The target is a bacterial Lrp/AsnC family transcriptional regulator.

Target sequence: MPAADLDKLDYEILRRLQDDSRTIAETIGAEVGLSAAAVQRRIKRLRHAGVISREVAVIDPPSVGVHMTFIVMVEMERERLEVLDAFRKQVLADSAVQQCYYVTGSADFILVVQCRDMGEFEAFTRRMFFDNGEVRHFTTSVVMDRVKVGLTVPLNGG

Starting nanobody binder, numbered sequentially along the chain: QVQLVETGGGSVQAGDSLTLSCAASERTSNILAVGWYRQVPGKEREPVAALFWKSTATNYADSVEGRFTISRDNAKNTMYLRMSSLKPEDTAVYYCAALMNTDRRRNGIYWGQGTQVTVSS

Co-folded model of the target and the binder:
């Protein structure tokens, strides 16, 4: 579903769900001028179209013992497709990696890595980078403060 | 290579205070984070406290929160663990650790030799 097919009410629904996905259709409807049934139909359409791609709980990392976050910039030895695909698969399988981006510039990948402590991060770098002959270079920034963390998108339409 | 040397361990009574020191052998401009770990014989090392090098941000294990304080003195190239209200279960070998950006292909943790803390009831 192209973005041009979203109307003002779709954006109003998305804004509220992005803020709190547990908001019931009755409440949204009262706020935007739709019946609960109309809201539910729009949400169903938005899900089927892939506009709402995932619905997940957001967990506070320190509350579950995950006290450290690292930004890691990775440079690969070679730009061959099979090498890059193998790295992608390894990243997808590793639960310490919260996010991974294939990027332009001097680095090939940027990772957001979450660990309980420094020792866990060292073990991560060993299995992911040191033991991987295809990684040429990586640099690490330790996150000192999670100033703003989220997956929200700007919803300026409608 | 950075060498870390712990001092300040010893035997004390429950309720007492003790301060551990960790001195680095050279200026440490590439340190990312520092911390203290402890180990009881037969068990794995466990994190106690951590300090991010460029801030006052700190992190503590639940069992020591409110009793232990990690700090540093940049002029002396030294970090500290101030332990108050000590309990017999705090008895362990305490290790200082530094996470450093030391290798193009890996980060490394450098460990001190450890210092024994014994708390009698």
């Amino acid at each position: 579903m192209p973005a041009a097919d979203l109307d003002k009410l779709d954006y109003e629904i998305l804004r509220r769900l992005q803020d709190d996905s547990r908001t019931i259709a009755e409440t949204i409807g009262a706020e935007v001028g739709l019946s609960a049934a109309a809201v539910q139909r729009r949400i169903k359409r938005l899900r089927h179209a892939g506009v709402i791609s995932r619905e997940v709980a957001v967990i506070d990392p320190p509350s579950v013992g995950v006290h450290m976050t690292f930004i890691v910039m990775v440079e690969m030895e070679r730009e061959r497709l099979e090498v890059l695909d193998a790295f992608r698969k390894q990243v997808l399988a590793d639960s310490a990696v919260q996010q991974c981006y294939y990027v332009t510039g001097s680095a090939d990948f940027i990772l957001v890595v979450q660990c309980r402590d420094m020792g866990e991060f060292e073990a991560f770098t060993r299995r992911m980078f040191f033991d991987n002959g295809e990684v040429r270079h990586f640099t690490t920034s330790v996150v000192m403060d999670r100033v703003k963390v989220g997956l929200t998108v700007p919803l300026n339409g409608g | 290579q950075v060498q870390l040397v712990e001092t300040g361990g010893g035997s004390v009574q429950a309720g007492d205070s003790l301060t551990l020191s960790c001195a680095a052998s050279e200026r440490t401009s590439n340190i990312l984070a520092v911390g203290w770990y402890r180990q009881v014989p037969g068990k794995e090392r466990e994190p106690v406290a951590a300090l991010f090098w460029k801030s006052t941000a700190t992190n503590y294990a639940d069992s020591v929160e409110g009793r232990f304080t990690i700090s540093r003195d940049n002029a002396k190239n030294t970090m500290y663990l101030r332990m108050s209200s000590l309990k017999p279960e705090d008895t362990a070998v305490y290790y200082c650790a530094a996470l450093m950006n030391t290798d193009r292909r890996r980060n490394g943790i450098y460990w001190g030799q450890g210092t024994q803390v014994t708390v009698s009831s």

All structures and binding outcomes here are computed predictions, not laboratory measurements.

Q: What does F52H/N59L/L99I do to the binder's predicted binding strength?

A: Predicted strength decreases, so the starting design remains the parent sequence, the best so far. In the parent, CDR2 residue F52 rests on target M68 and V142, N59 lies against target H67, and CDR3 residue L99 meets target F70, M118 and F121. The variant cannot be placed reliably. A more polar ring at 52 or earlier branching at 99 may suit these greasy surfaces poorly.

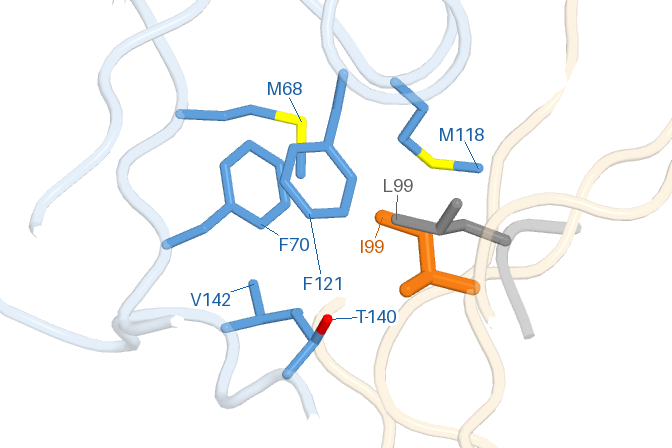
Binder mutation L99I near target F70, M118 and F121, with the old side chain gray, the new one orange and target residues blue. Each close-up shows one of several predicted models, with close polar atoms joined by dashes; the discussion ignores those that don't recur across predictions.

Q: True or false: L32F/N107Y/I109Y would cost the binder some predicted binding?

A: True, binding is predicted to fall, and the parent stays. Its CDR1 residue L32 touches target T140 and V142. In CDR3, N107 hydrogen-bonds to target T140 beside F121, and I109 lies on target M118 and E122. With three new aromatic rings the pose becomes uncertain, perhaps through crowding.

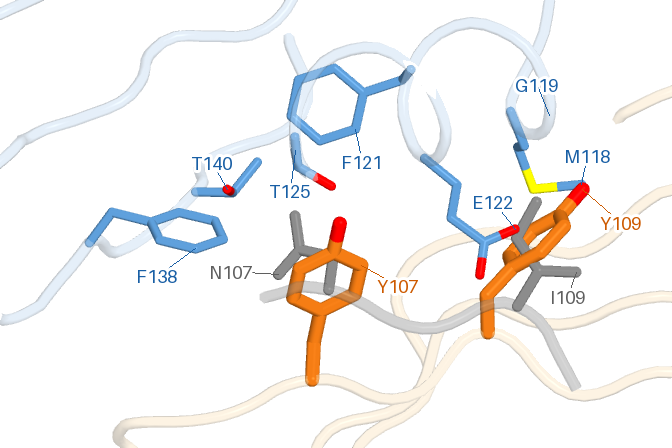
I109Y and N107Y laid onto the parent's pose, near target M118, F121, E122 and T140.

Q: How would I109L change engagement with the target?

A: It strengthens predicted engagement and is carried forward. Binder residue 109 contacts M118 and E122 on the target's helix both before and after, so the contacts alone do not explain the gain. Leucine branches one carbon farther from the backbone and may fit this surface more comfortably.

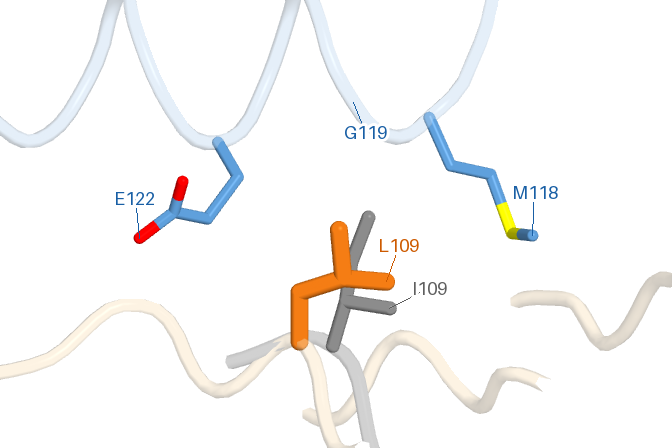
I109L beside target M118, G119 and E122.

Q: Would S55P/L99F/R104M bind better or worse than the parent sequence?

A: Far worse, by prediction, and it is discarded. The parent sets S55 against target M144, L99 against target M118 and F121, and R104 against target R136 and H137. No dependable pose emerges for the variant. Proline may distort CDR2, or phenylalanine may be too bulky at 99.

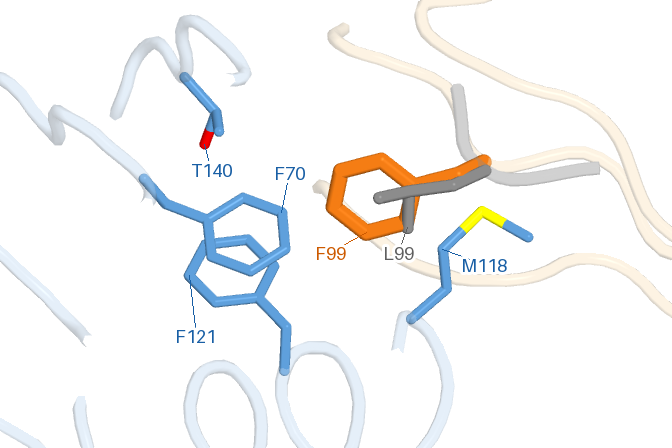
L99F near target F70, M118, F121 and T140.

Q: How would you describe the impact of K54W/N107Y on binding?

A: Strongly negative, the prediction says, so the parent stands. Binder K54 only grazes target M144, while N107 sits against target F121 and F138. The variant's placement is unresolved. Both variants with tyrosine at 107 have lost, which hints at limited room there, although neither tests it alone.

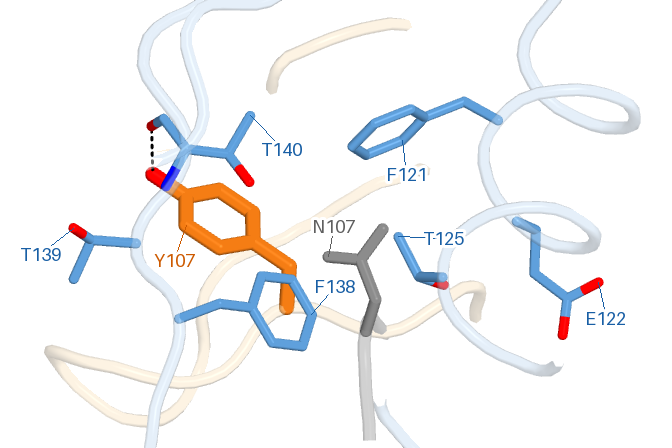
N107Y among target F121, E122, F138 and T140.

Q: What effect does F52L/R105G have on predicted binding strength?

A: Predicted strength increases, and both mutations join the parent sequence. Binder L52 keeps the phenylalanine's contacts with target V142 and M144 but lets go of M68. R105, which formed a salt bridge with target E77 at the start, by now only brushes target F130, and glycine makes no lasting contact. Binder N59 gains a hydrogen bond to target H67. Smaller side chains may let the loops settle, but the credit cannot be divided.

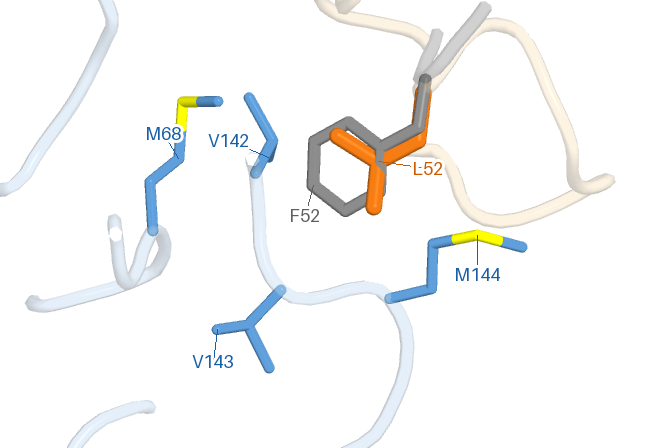
F52L beside target M68, V142 and M144.

Q: True or false: K54G/L99M would give up some predicted binding?

A: True, predicted binding drops, and neither mutation is kept. Binder K54 now lies against target M144, which glycine hardly reaches. M99 holds target M118 and F121 but loses F70, and the hydrogen bond from binder N59 to target H67 disappears. Thinner contact at both sites could account for the decline.

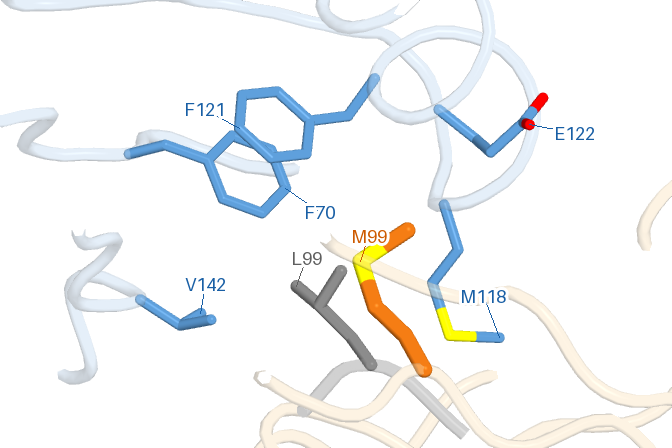
L99M near target F70, M118 and F121.

Q: How would A33V/L99M/R104P alter the binder's engagement?

A: It weakens predicted engagement, leaving the parent in place. In CDR1, A33 only skims target M68 and M118, whereas valine presses on both and on V142. Binder M99 trades target F70 for E122 while keeping M118 and F121. P104 grazes target H137, where arginine had no stable contact left. The added contact brings no net benefit, possibly because V33 crowds the patch that residue 99 uses.

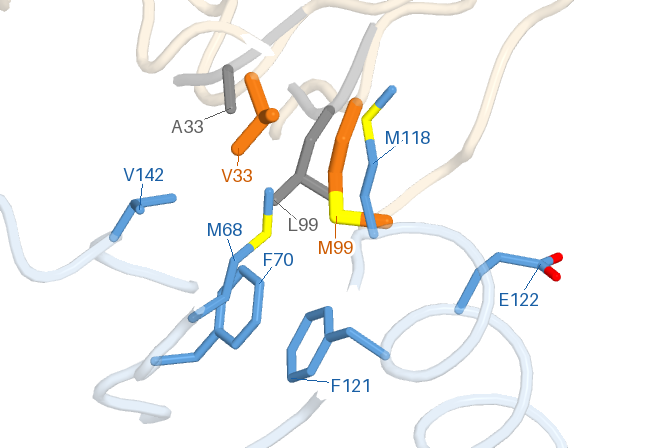
L99M and A33V near target M68, F70, M118 and V142.

Q: Would V34M/L99M bind better or worse than the parent?

A: Worse, as modelled, so it is set aside. Binder residue 34 hardly meets target M118 in either form, and M99 retains target F70, M118 and F121. The losses lie in CDR2, where K54 leaves target M144 and N59 loses its hydrogen bond to target H67. A larger residue at 34 may shift the neighboring loop.

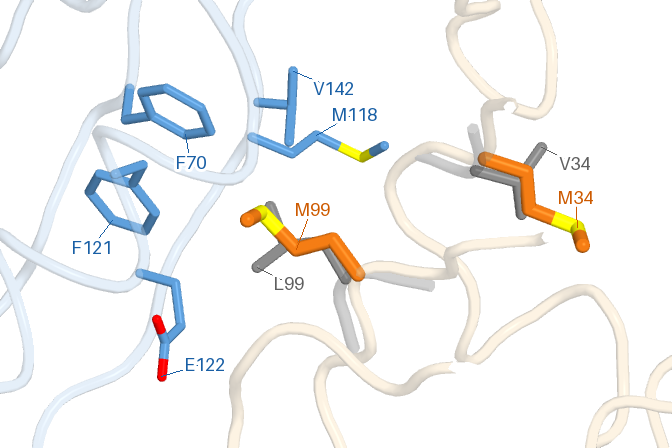
L99M and V34M near target F70, M118 and F121.

Q: What is the likely impact of S55T/L99M on binding?

A: Negative, according to the prediction, and the parent is unchanged. Threonine's extra methyl group turns a glancing touch on target M144 into real packing, and binder M99 keeps leucine's partners. Binder N59 again loses its hydrogen bond to target H67, though that may not be the cause.

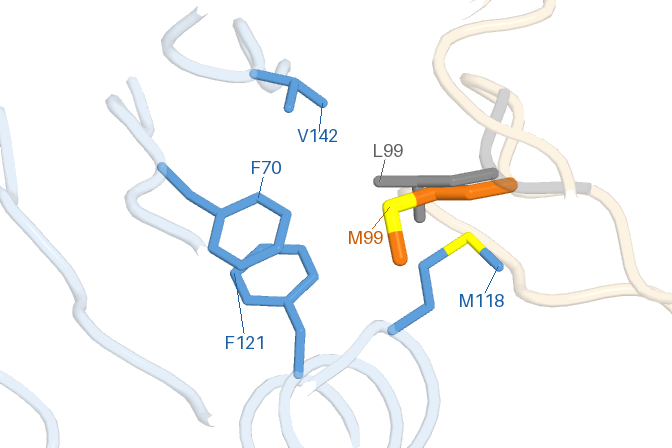
L99M facing target F70, M118, F121 and V142.

Q: What happens to predicted binding strength with A33V/N59Y/L99G?

A: It is predicted to decrease sharply, and the variant is dropped. In the parent, A33 brushes target M68 and M118, N59 hydrogen-bonds to target H67, and L99 covers target F70, M118 and F121. The variant has no trustworthy pose. Glycine at 99 would leave that hydrophobic patch unfilled, a plausible cause, though the two larger side chains may contribute.

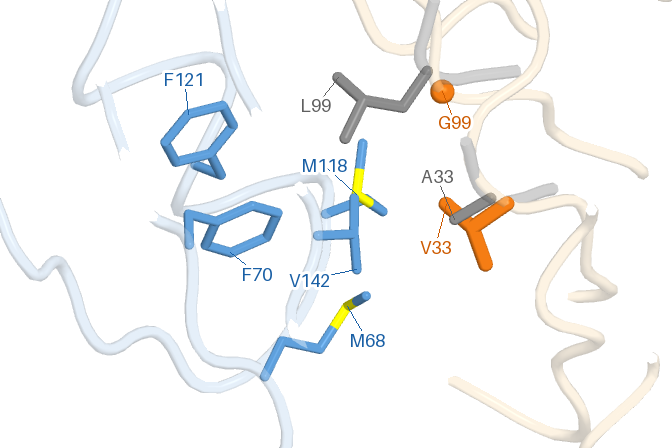
L99G and A33V near target M68, F70, M118 and F121.

Q: True or false: S55T/L99M/N107I would cost the binder predicted binding?

A: False; it gains predicted binding and becomes the parent sequence. Binder T55 lies on target M144, and M99 on target F70, M118 and F121. N107 had touched target F138 and hydrogen-bonded to its backbone, while isoleucine rests on target T140 instead.

Since S55T/L99M lost in the round that tested just that pair, N107I makes the difference in this background. It does so even though binder L32 leaves target T140, and binder N59 and N101 lose hydrogen bonds to target H67 and the T140 backbone. Nonpolar packing at 107 seems to outweigh those bonds.

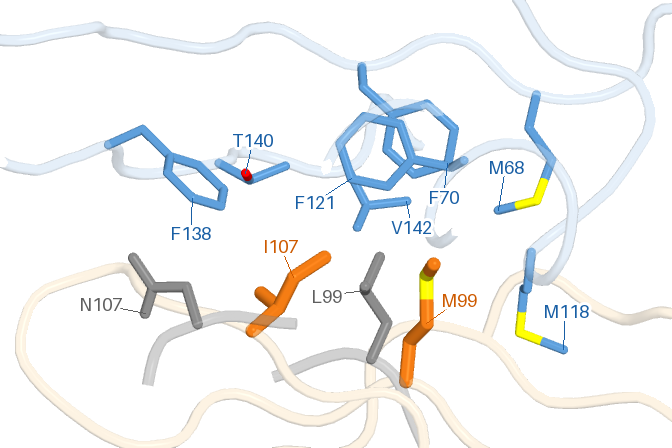
L99M and N107I near target F70, M118, F121, F138 and T140.

Q: How would M99R/I107N affect engagement?

A: It greatly weakens predicted engagement, so binder M99 and I107 stay. The variant cannot be positioned with confidence. Arginine puts a charge where methionine met target F70, M118 and F121, which is probably costly, and asparagine undoes the helpful mutation next to target T140.

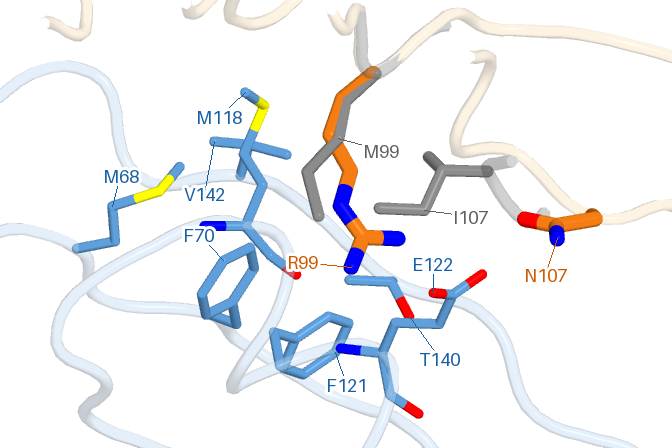
M99R and I107N laid onto the parent's pose, near target F70, M118, F121 and T140.

Q: Would V34R/I107E bind better or worse than the parent sequence?

A: Much worse, in the model, and it is not adopted. The parent's V34 is just within reach of target M118, and its I107 lies on target T140. Both become charged, and no convincing pose remains. Glutamate may be repelled by nearby target E122, or arginine may disturb the binder's own packing.

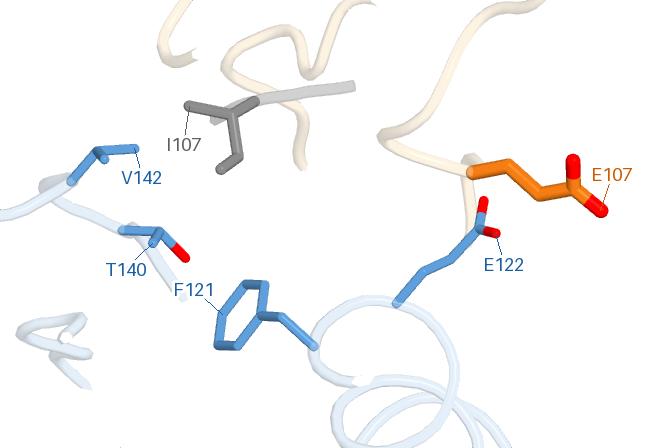
I107E laid onto the parent's pose, near target F121, E122 and T140.

Q: How would you judge the impact of T102I/I107V on binding?

A: Positive, by prediction, and both are carried forward. Binder V107 keeps the contact with target T140 using one carbon fewer, while CDR3 residue 102 has no persistent target contact before or after. The contacts leave the gain unexplained; a neater fit or a change in loop shape is possible.

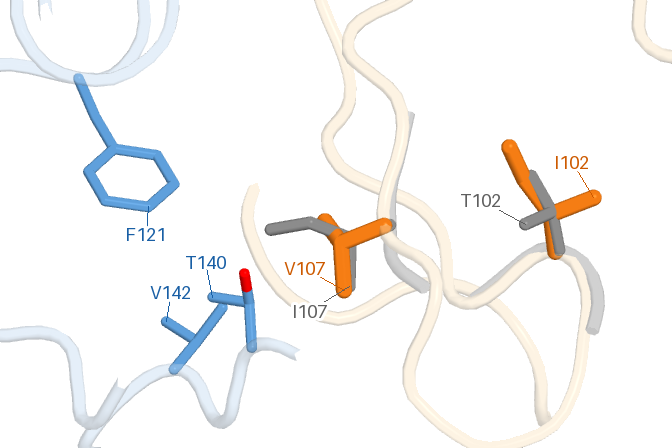
I107V and T102I, with target F121, T140 and V142.

Q: What is the impact of N30S/M99R/L109I on predicted binding strength?

A: Predicted strength falls steeply, and the parent is retained. Binder N30 has no regular contact to lose, but M99 covers target F70, M118 and F121, and L109 meets target M118 and E122. The variant's pose is in doubt. Arginine again probably suits the hydrophobic patch badly, and L109I reverses an earlier gain.

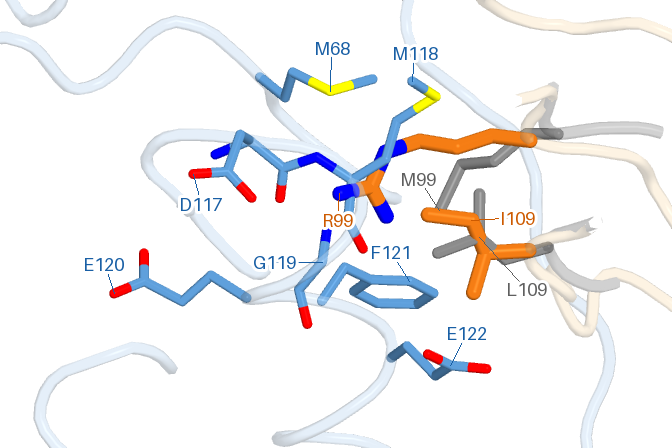
M99R and L109I laid onto the parent's pose, near target M118, F121 and E122.

The best design overall comes from the T102I/I107V round. It carries F52L/S55T/L99M/T102I/R105G/N107V/I109L, has a confidently modelled interface, and is predicted to bind far better than the start.

Final sequence: QVQLVETGGGSVQAGDSLTLSCAASERTSNILAVGWYRQVPGKEREPVAALLWKTTATNYADSVEGRFTISRDNAKNTMYLRMSSLKPEDTAVYYCAAMMNIDRGRVGLYWGQGTQVTVSS

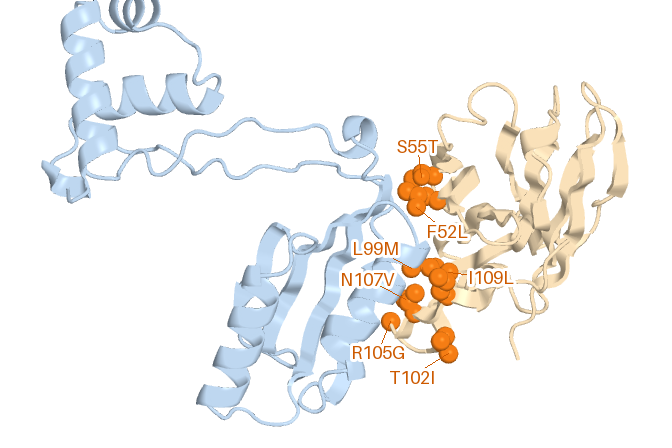
The whole final complex, with the target pale blue, the binder pale orange and side chains that differ from the start as orange spheres.

For this target, the predictions favor medium-sized nonpolar side chains in CDR3: methionine or leucine at 99 against target F70, M118 and F121, valine or isoleucine at 107 on target T140, and leucine at 109 over target M118 and E122. The evidence is cleanest for 107 and 109, and methionine is never shown to beat leucine at 99.

Around this core, binder L32 covers target V142, binder L52, K54 and T55 gather on target M144, and binder N59 meets target H67. Binder G105 forms a backbone hydrogen bond with target T140. Two framework residues, never varied, complete the site: Y37 hydrogen-bonds to target D117 and the G119 backbone, and P47 rests on target D117.

The predictions disfavor variants with aromatic rings or charges at 99 and 107, glycine at 99, or extra bulk at 32 to 34, though all of these were tested alongside other mutations. A close nonpolar fit appears to matter more here than keeping every hydrogen bond.